User: The target is the FlgD Ig-like domain-containing protein from unclassified Acidobacteriota.

Target sequence: MSRIARGGVGRAGAACLLAALVTCGCGPSEVLRVSTLQLGRSLNPDNSVGTHTTRFKPDDTVYLSILSDEPGYGTIAVQWRLNGQVVSEATRDVSYTRDAATEFHLQNSGGFPAGTYRVDVRINGQPAGSREFRVES

Starting nanobody binder, numbered sequentially along the chain: QVQLQESGGGLVQPGGSLRLSCAASGSISSKDLVGWYRQAPGKQREPVAISLNEGFINYAEPVKGRFTISRDNAQNKVYLQMNSLKPEDTAVYYCWLYRVSSDSDSWGQGTQVTVSS

Predicted starting complex, target first:
Amino acid sequence: MSRIARGGVGRAGAACLLAALVTCGCGPSEVLRVSTLQLGRSLNPDNSVGTHTTRFKPDDTVYLSILSDEPGYGTIAVQWRLNGQVVSEATRDVSYTRDAATEFHLQNSGGFPAGTYRVDVRINGQPAGSREFRVES
Amino acid sequence: QVQLQESGGGLVQPGGSLRLSCAASGSISSKDLVGWYRQAPGKQREPVAISLNEGFINYAEPVKGRFTISRDNAQNKVYLQMNSLKPEDTAVYYCWLYRVSSDSDSWGQGTQVTVSS
């Protein structure tokens, strides 16, 4: 939305009205929107998931890739849960000028216990999706 | 069922230190996860420090570099060393054990930590 600001006031005769509306920019700055959540055992060079799966071995690294197909910014918060309890969490501030993939991972050299896991994603404190996965020996 | 009992809470001035202890009624395997959670008034319970099996430890960001979790599996104890305490650390602190062999968890009853001048 554009505004034309007006300036100048004329006298008898003619007033030249110079109006410069404050241009509302091309819209507000965009908060990051999640297009897809991917889980897998590997990442491609662009941080999208390479080997997609929701089933892992205890010594796997579990990769989460958060895909955005438009520019955006915000704080991404990720919580990893085992049987409803948060066992790991991380945040990352991002500002993307194009489509992007943001990776997070769950890793333990001694292995994670077998069980049902869920990863929850928030953007600026607002829920932005979740994925369930299993760790099986 | 494993029972957990916390101790070591109390009132401390900002910049002070406390060491929390958690005694378990049964053995703690090196495969088990142990940790500390906290709950401040009006907030949800949140993880503080989780000791994953075999050496990896996850700390909540606000406590990194100030808090240290450790465990003594031979004595069935878990500790939280809290240094450089801040008023924001005021909460009830809970010990947590996830027992891999039974796919179950246990919680302590909590110990109050208050950081105030």
């Amino acid at each position: 939305m554009s505004r034309i600001a007006r300036g100048g006031v004329g006298r008898a005769g003619a007033a030249c009205l110079l109006a410069a509306l404050v241009t509302c920019g091309c819209g507000p700055s965009e908060v990051l929107r999640v297009s897809t959540l991917q889980l897998g055992r590997s990442l491609n060079p662009d941080n999208s998931v390479g080997t997609h799966t929701t089933r892992f071995k205890p010594d796997d690294t579990v990769y989460l890739s958060i895909l955005s197909d438009e520019p955006g910014y915000g704080t991404i918060a990720v919580q990893w849960r085992l049987n409803g309890q948060v066992v790991s969490e991380a945040t990352r501030d991002v500002s993307y000028t194009r489509d992007a993939a943001t990776e997070f991972h769950l890793q333990n050299s001694g292995g994670f216990p077998a069980g049902t896991y869920r990863v929850d994603v928030r953007i600026n404190g607002q829920p932005a999706g979740s994925r369930e996965f299993r760790v099986e020996s | 069922q494993v029972q957990l009992q916390e101790s070591g809470g109390g009132l401390v001035q900002p910049g002070g230190s406390l060491r929390l202890s958690c005694a378990a009624s049964g053995s703690i395997s090196s495969k088990d996860l142990v940790g500390w959670y906290r709950q401040a008034p009006g907030k949800q319970r949140e993880p503080v420090a989780i000791s994953l099996n075999e050496g990896f430890i996850n700390y909540a960001e606000p406590v990194k570099g100030r808090f240290t979790i450790s465990r003594d599996n031979a004595q069935n104890k878990v500790y939280l060393q809290m240094n450089s305490l801040k008023p924001e650390d005021t909460a009830v602190y809970y010990c947590w054990l996830y027992r891999v062999s039974s796919d179950s968890d246990s919680w302590g009853q909590g110990t109050q930590v208050t950081v105030s001048s």

Model: All structures and binding outcomes here are computed predictions, not measurements.

User: Does changing the binder with Leu33→Tyr in CDR1 and Phe56→Leu in CDR2 cost us any binding?

Model: The starting design has no reliable pose, so neither old residue has a known partner. Yes, predicted binding drops. The variant cannot be placed reliably either, and the start remains the running best.

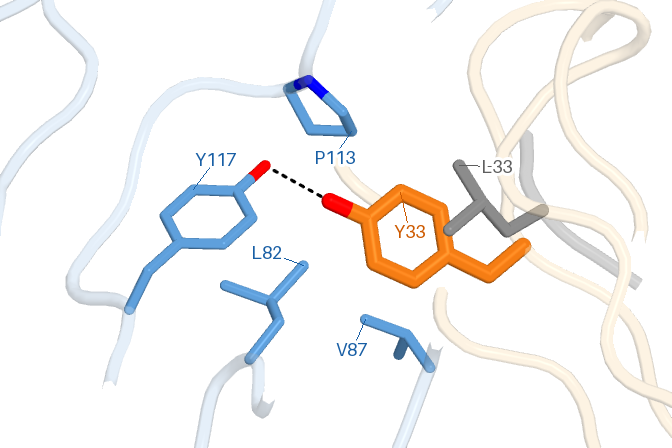
Leu33→Tyr is shown with target Leu82, Val87, Pro113 and Tyr117, with the old side chain gray, the new one orange and target residues blue. The close-ups each come from a single predicted structure, whose polar contacts are dashed; only those that persist from model to model count as bonds in the text.

User: Does the Asn58→Val variant, in CDR2, lose or gain affinity relative to the running best?

Model: Asn58 has no assignable contacts. The variant loses predicted affinity. Valine replaces a polar amide with a branched hydrocarbon, but the pose is too uncertain to explain the loss.

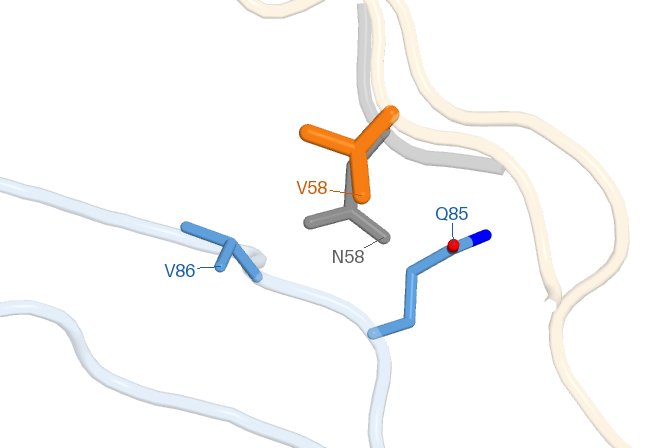
Asn58→Val is shown with target Gln85 and Val86, the old binder overlaid on the new pose.

User: Is binding better after Phe56→Ala and Asn58→Leu in CDR2, with Val100→Tyr in CDR3? None has an established partner.

Model: No, it is predicted to be worse. Placement remains doubtful, and no single change can be blamed.

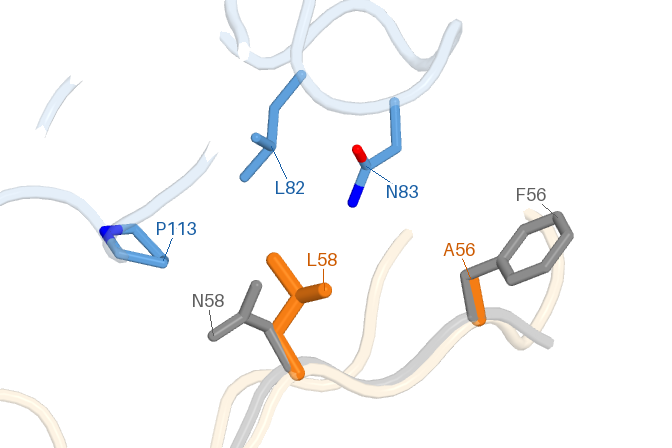
Asn58→Leu and Phe56→Ala appear with target Leu82, Asn83 and Pro113, the old binder overlaid on the new pose.

User: How should a variant with Leu52→Gln in CDR2 and Tyr98→Val and Asp103→Leu in CDR3 rank against the running best?

Model: What the old residues touch is unresolved. It ranks below the start in predicted binding, with no dependable contacts to say why.

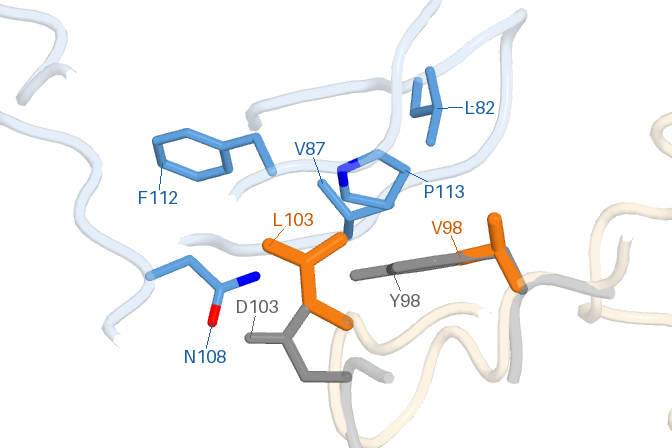
Asp103→Leu and Tyr98→Val appear with target Leu82, Val87 and Phe112, the old binder overlaid on the new pose.

User: Do Asn58→Trp, Tyr98→Trp and Val100→Arg, also at positions without known partners, cost us anything?

Model: Yes, modelled binding falls. These larger side chains in CDR2 and CDR3 still leave the binder without a settled position.

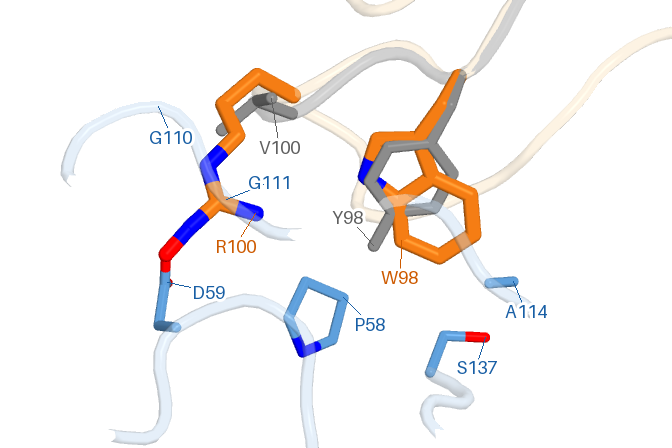
Tyr98→Trp and Val100→Arg appear with target Pro58, Asp59 and Ala114, the old binder overlaid on the new pose.

User: Is affinity lost or gained with Asn53→Val in CDR2 plus Asp103→Asn and Asp105→Val in CDR3?

Model: The original contacts are unknown. Predicted affinity is lost. The changes remove negative charge from CDR3, but an uncertain pose cannot show whether that matters.

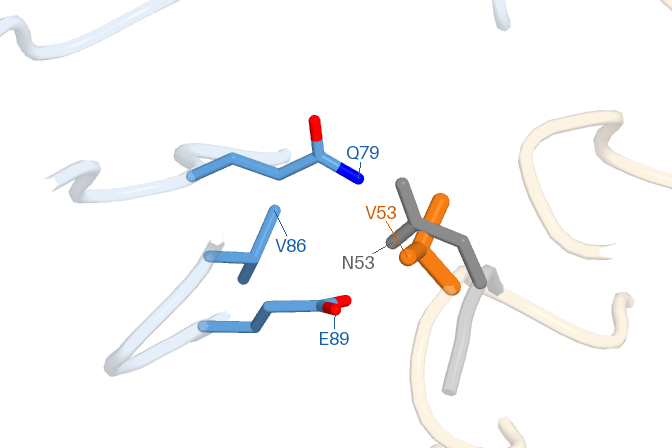
Asn53→Val appears with target Gln79, Val86 and Glu89, the old binder overlaid on the new pose.

User: Is binding better after Ile50→Val in CDR2 and Asp103→Trp, or not?

Model: Neither old residue has a defined partner. Binding is computed to be worse, and again there is no trustworthy interface to interpret.

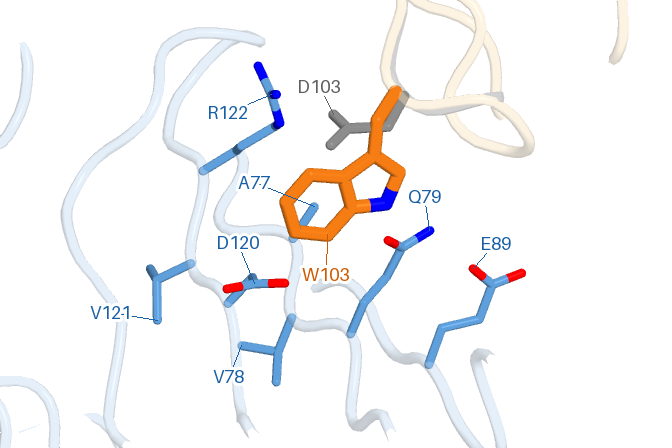
Asp103→Trp appears with target Gln79, Glu89 and Arg122, the old binder overlaid on the new pose.

User: Where does the variant with Leu33→Asn and Asn53→Arg rank?

Model: The old contacts are likewise undetermined. It ranks lower in predicted binding, for no clear structural reason. The running best is still the start.

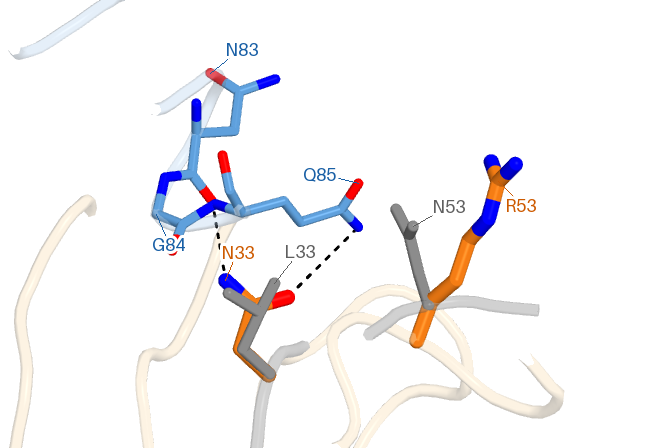
Asn53→Arg and Leu33→Asn appear with target Asn83, Gly84 and Gln85, the old binder overlaid on the new pose.

User: Do Leu52→Ile and Asp103→Glu, neither at a known contact, cost us binding?

Model: No, predicted binding improves greatly, and this becomes the running best. The binder now takes a well-defined pose. Its Ile52 rests against target Phe112 and Pro113, and its Glu103 forms a salt bridge with target Arg134.

Glutamate is one methylene longer than aspartate and may reach the arginine more easily. Isoleucine branches closer to the backbone than leucine, which may suit that hydrophobic loop surface. The changes come together, so neither earns the credit alone.

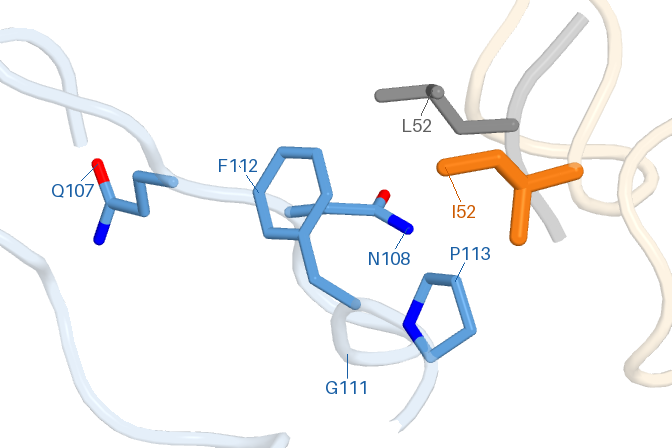
Leu52→Ile is shown with target Asn108, Phe112 and Pro113.

User: On that design, do Tyr98→His and Val100→Tyr lose or gain affinity?

Model: Binder Tyr98 lies against target Leu82, Asn83 and Pro113 and hydrogen-bonds to the backbone of target Ala114. Binder Val100 grazes target Pro113 and Ala114. The variant loses a great deal of predicted affinity, and its pose becomes uncertain. Histidine may be too short to replace tyrosine, or the new ring at position 100 may crowd the target loop.

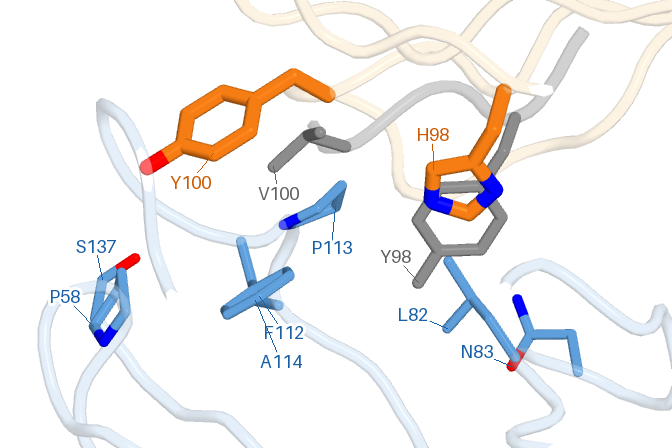
Tyr98→His and Val100→Tyr are shown with target Leu82, Asn83, Pro113 and Ala114.

User: Is binding better after Glu103→Tyr, which replaces the binder's partner for target Arg134?

Model: No, it is predicted to be far worse, with no dependable pose. This lone change shows that the position matters, probably because a neutral, bulky ring cannot reproduce glutamate's salt bridge.

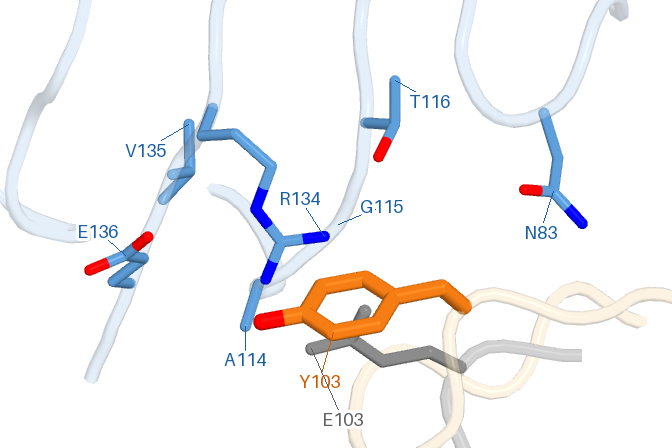
Glu103→Tyr appears with target Asn83, Ala114 and Arg134, the variant overlaid on the earlier pose.

User: Binder Phe56 sits against target Asn108 and Phe112. How should Phe56→Ser rank?

Model: Above the running best in predicted binding, so it is carried forward. Ser56 hydrogen-bonds to target Asn108, and binder Ile52 now contacts that residue too. A small hydroxyl side chain plausibly suits the amide better than a phenyl ring does, and may let the loop settle closer.

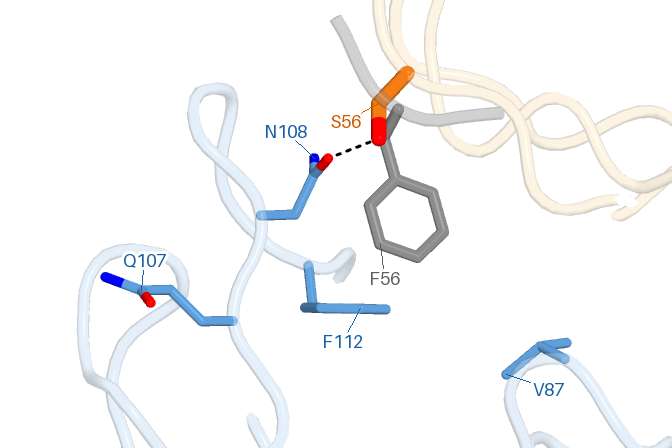
Phe56→Ser is shown with target Val87, Gln107, Asn108 and Phe112.

User: Is there a binding cost to Tyr98→Phe with Asp105→Tyr?

Model: Binder Tyr98 still has its packing and its bond to target Ala114, while binder Asp105 only brushes target Asn83 and Gln85. Yes, the predicted cost is large, and the binder can no longer be placed reliably. Phenylalanine keeps the ring but lacks the hydroxyl, suggesting that the hydrogen bond matters, although bulk at position 105 could also be responsible.

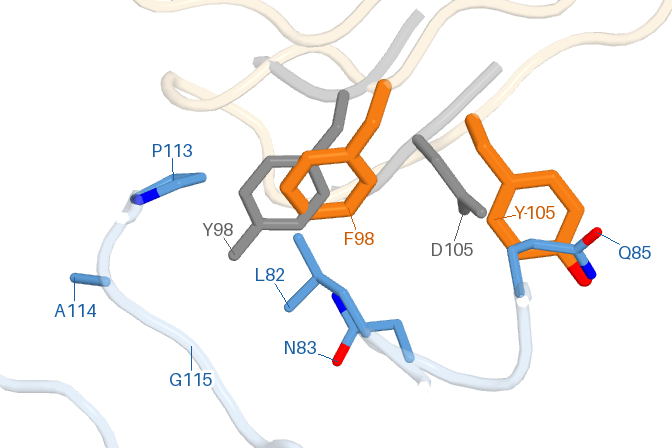
Tyr98→Phe and Asp105→Tyr are shown with target Leu82, Asn83, Gln85 and Ala114.

User: Binder Asn58 hydrogen-bonds to the backbone of target Val87. Does Asn58→Met lose or gain affinity?

Model: Neither: predicted affinity is about the same, and the running best stays. Met58 gives up the bond and lightly touches target Val87 and Ser88. That bond may be worth little, or the new contact may offset its loss.

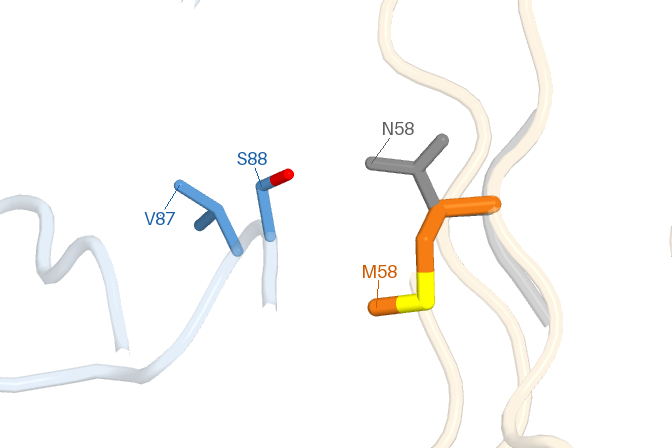
Asn58→Met is shown with target Val87 and Ser88.

User: Is binding better after Ile57→His, Asn58→Leu and Glu103→Gly?

Model: In the binder's CDR2, Ile57 has no consistent partner and Asn58 bonds to target Val87. Binder Glu103 pairs with target Arg134, rests on target Ala114 and bonds through its backbone to target Asn83. Predicted binding is far worse.

His57 finds no steady partner either, Leu58 only grazes target Val87, and Gly103 only grazes target Asn83. Elsewhere, binder Tyr37 loses its packing against target Gln85, binder Tyr98 loses its bond to target Ala114, and binder Glu46 approaches the like-charged target Glu89. Removing the salt bridge is a likely contributor, though it is not isolated here.

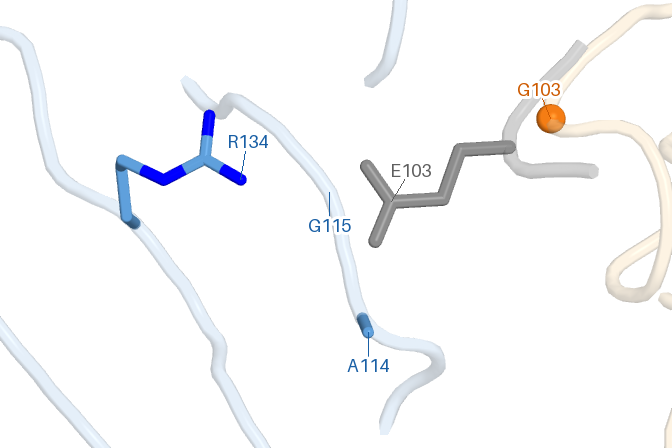
Glu103→Gly is shown with target Ala114, Gly115 and Arg134.

User: How does a variant with Leu33→Val, Asn58→Met and, in CDR3, Ser104→Gly rank?

Model: Leu33 leans on target Pro113, Asn58 bonds to the backbone of target Val87, and Ser104 skims target Asn83. The variant ranks higher in predicted binding and becomes the running best.

Val33 keeps the proline contact, Met58 lies against target Ser88, and Gly104 has no steady partner. Binder Asn53 gains a hydrogen bond to the backbone of target Gly110, and binder Asp105 gains one to target Asn83. Binder Ile52 loses contact with target Asn108, and binder Glu103 loses its backbone bond to target Asn83. Since Asn58→Met alone is neutral, the smaller residues at 33 and 104 may help the loops resettle, but their effects cannot be separated.

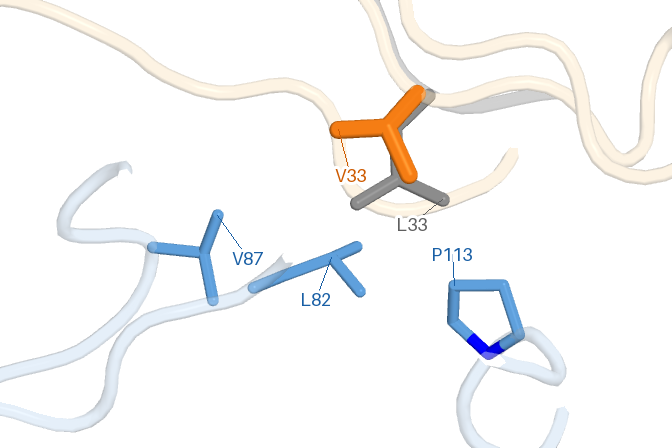
Leu33→Val is shown with target Leu82, Val87 and Pro113.

User: Do Ile52→Phe and Tyr98→Met cost us anything?

Model: Ile52 contacts target Phe112, while Tyr98 nestles against target Leu82, Asn83 and Pro113 and bonds to target Ala114. Yes, predicted binding falls sharply, and no clear pose remains. Methionine has neither tyrosine's ring nor its hydroxyl, and phenylalanine may be too large at position 52. Either could explain the loss.

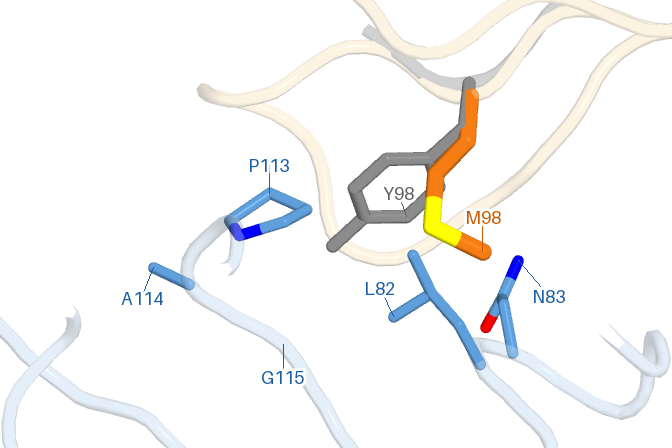
Tyr98→Met appears with target Leu82, Asn83, Pro113 and Ala114, the variant overlaid on the earlier pose.

User: Does Ser56→Glu with Tyr98→Pro lose or gain affinity?

Model: Ser56 bonds to target Asn108, and Tyr98 has the contacts just described. The variant loses heavily in predicted affinity and adopts a different pose, where Glu56 hydrogen-bonds to target Asn83 and Pro98 touches target Val87. Proline removes the aromatic side chain and constrains the backbone, which may undo the earlier arrangement, though the longer, charged Glu56 could contribute.

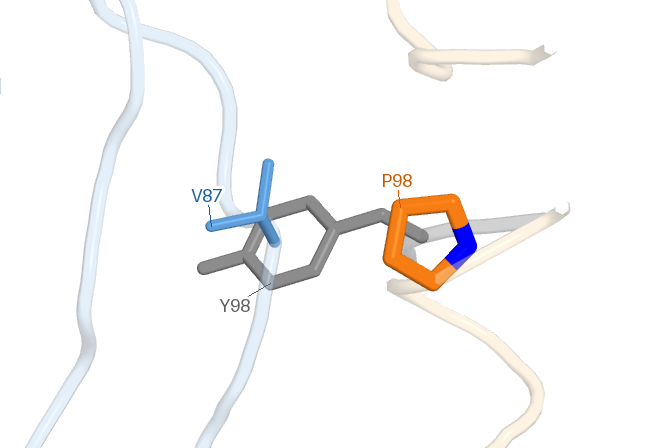
Tyr98→Pro appears with target Val87, the old binder overlaid on the new pose.

User: Which design is best overall?

Model: The one carrying Leu33→Val, Leu52→Ile, Phe56→Ser, Asn58→Met, Asp103→Glu and Ser104→Gly. It is predicted to bind far better than the start, with a confidently modelled interface.

Its sequence is: QVQLQESGGGLVQPGGSLRLSCAASGSISSKDVVGWYRQAPGKQREPVAISINEGSIMYAEPVKGRFTISRDNAQNKVYLQMNSLKPEDTAVYYCWLYRVSSEGDSWGQGTQVTVSS

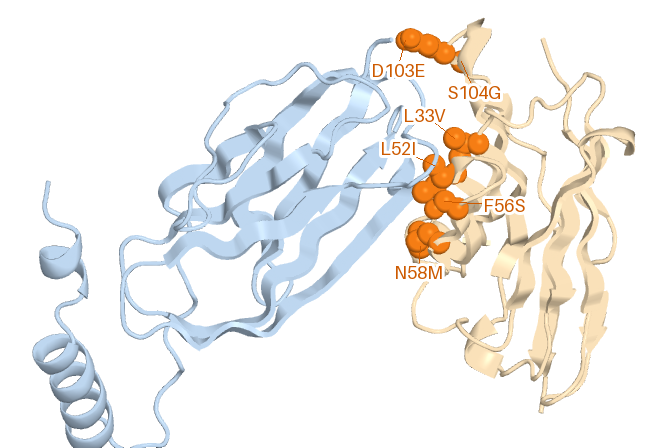
The whole final complex is shown with the target pale blue, the binder pale orange and side chains that differ from the start as orange spheres.

User: What does this target want from a binder?

Model: In CDR3, the predictions favor glutamate at binder position 103, paired with target Arg134. They also favor tyrosine at 98, which packs against target Leu82, Asn83 and Pro113 while bonding to the backbone of target Ala114.

Over target Phe112 and Pro113, they favor compact hydrophobic side chains: binder Ile52, Val33 and Val100. Nearby, small polar residues supply hydrogen bonds: binder Ser56 to target Asn108, binder Asn53 to the backbone of target Gly110 and Gly111, and binder Asp105 to target Asn83. Of these, only Ser56 shows a predicted gain in isolation.

The target strand from Gln85 to Ser88 is covered by binder Tyr37, Pro47, Ile50, Met58, Trp96 and Trp107, a largely aromatic and nonpolar surface that includes framework residues. Most are never varied, but position 58 accepts either asparagine or methionine.

The predictions argue against removing the charge at binder position 103 or replacing binder Tyr98. Every variant doing either fares worse, although Tyr98 is only ever changed alongside other residues.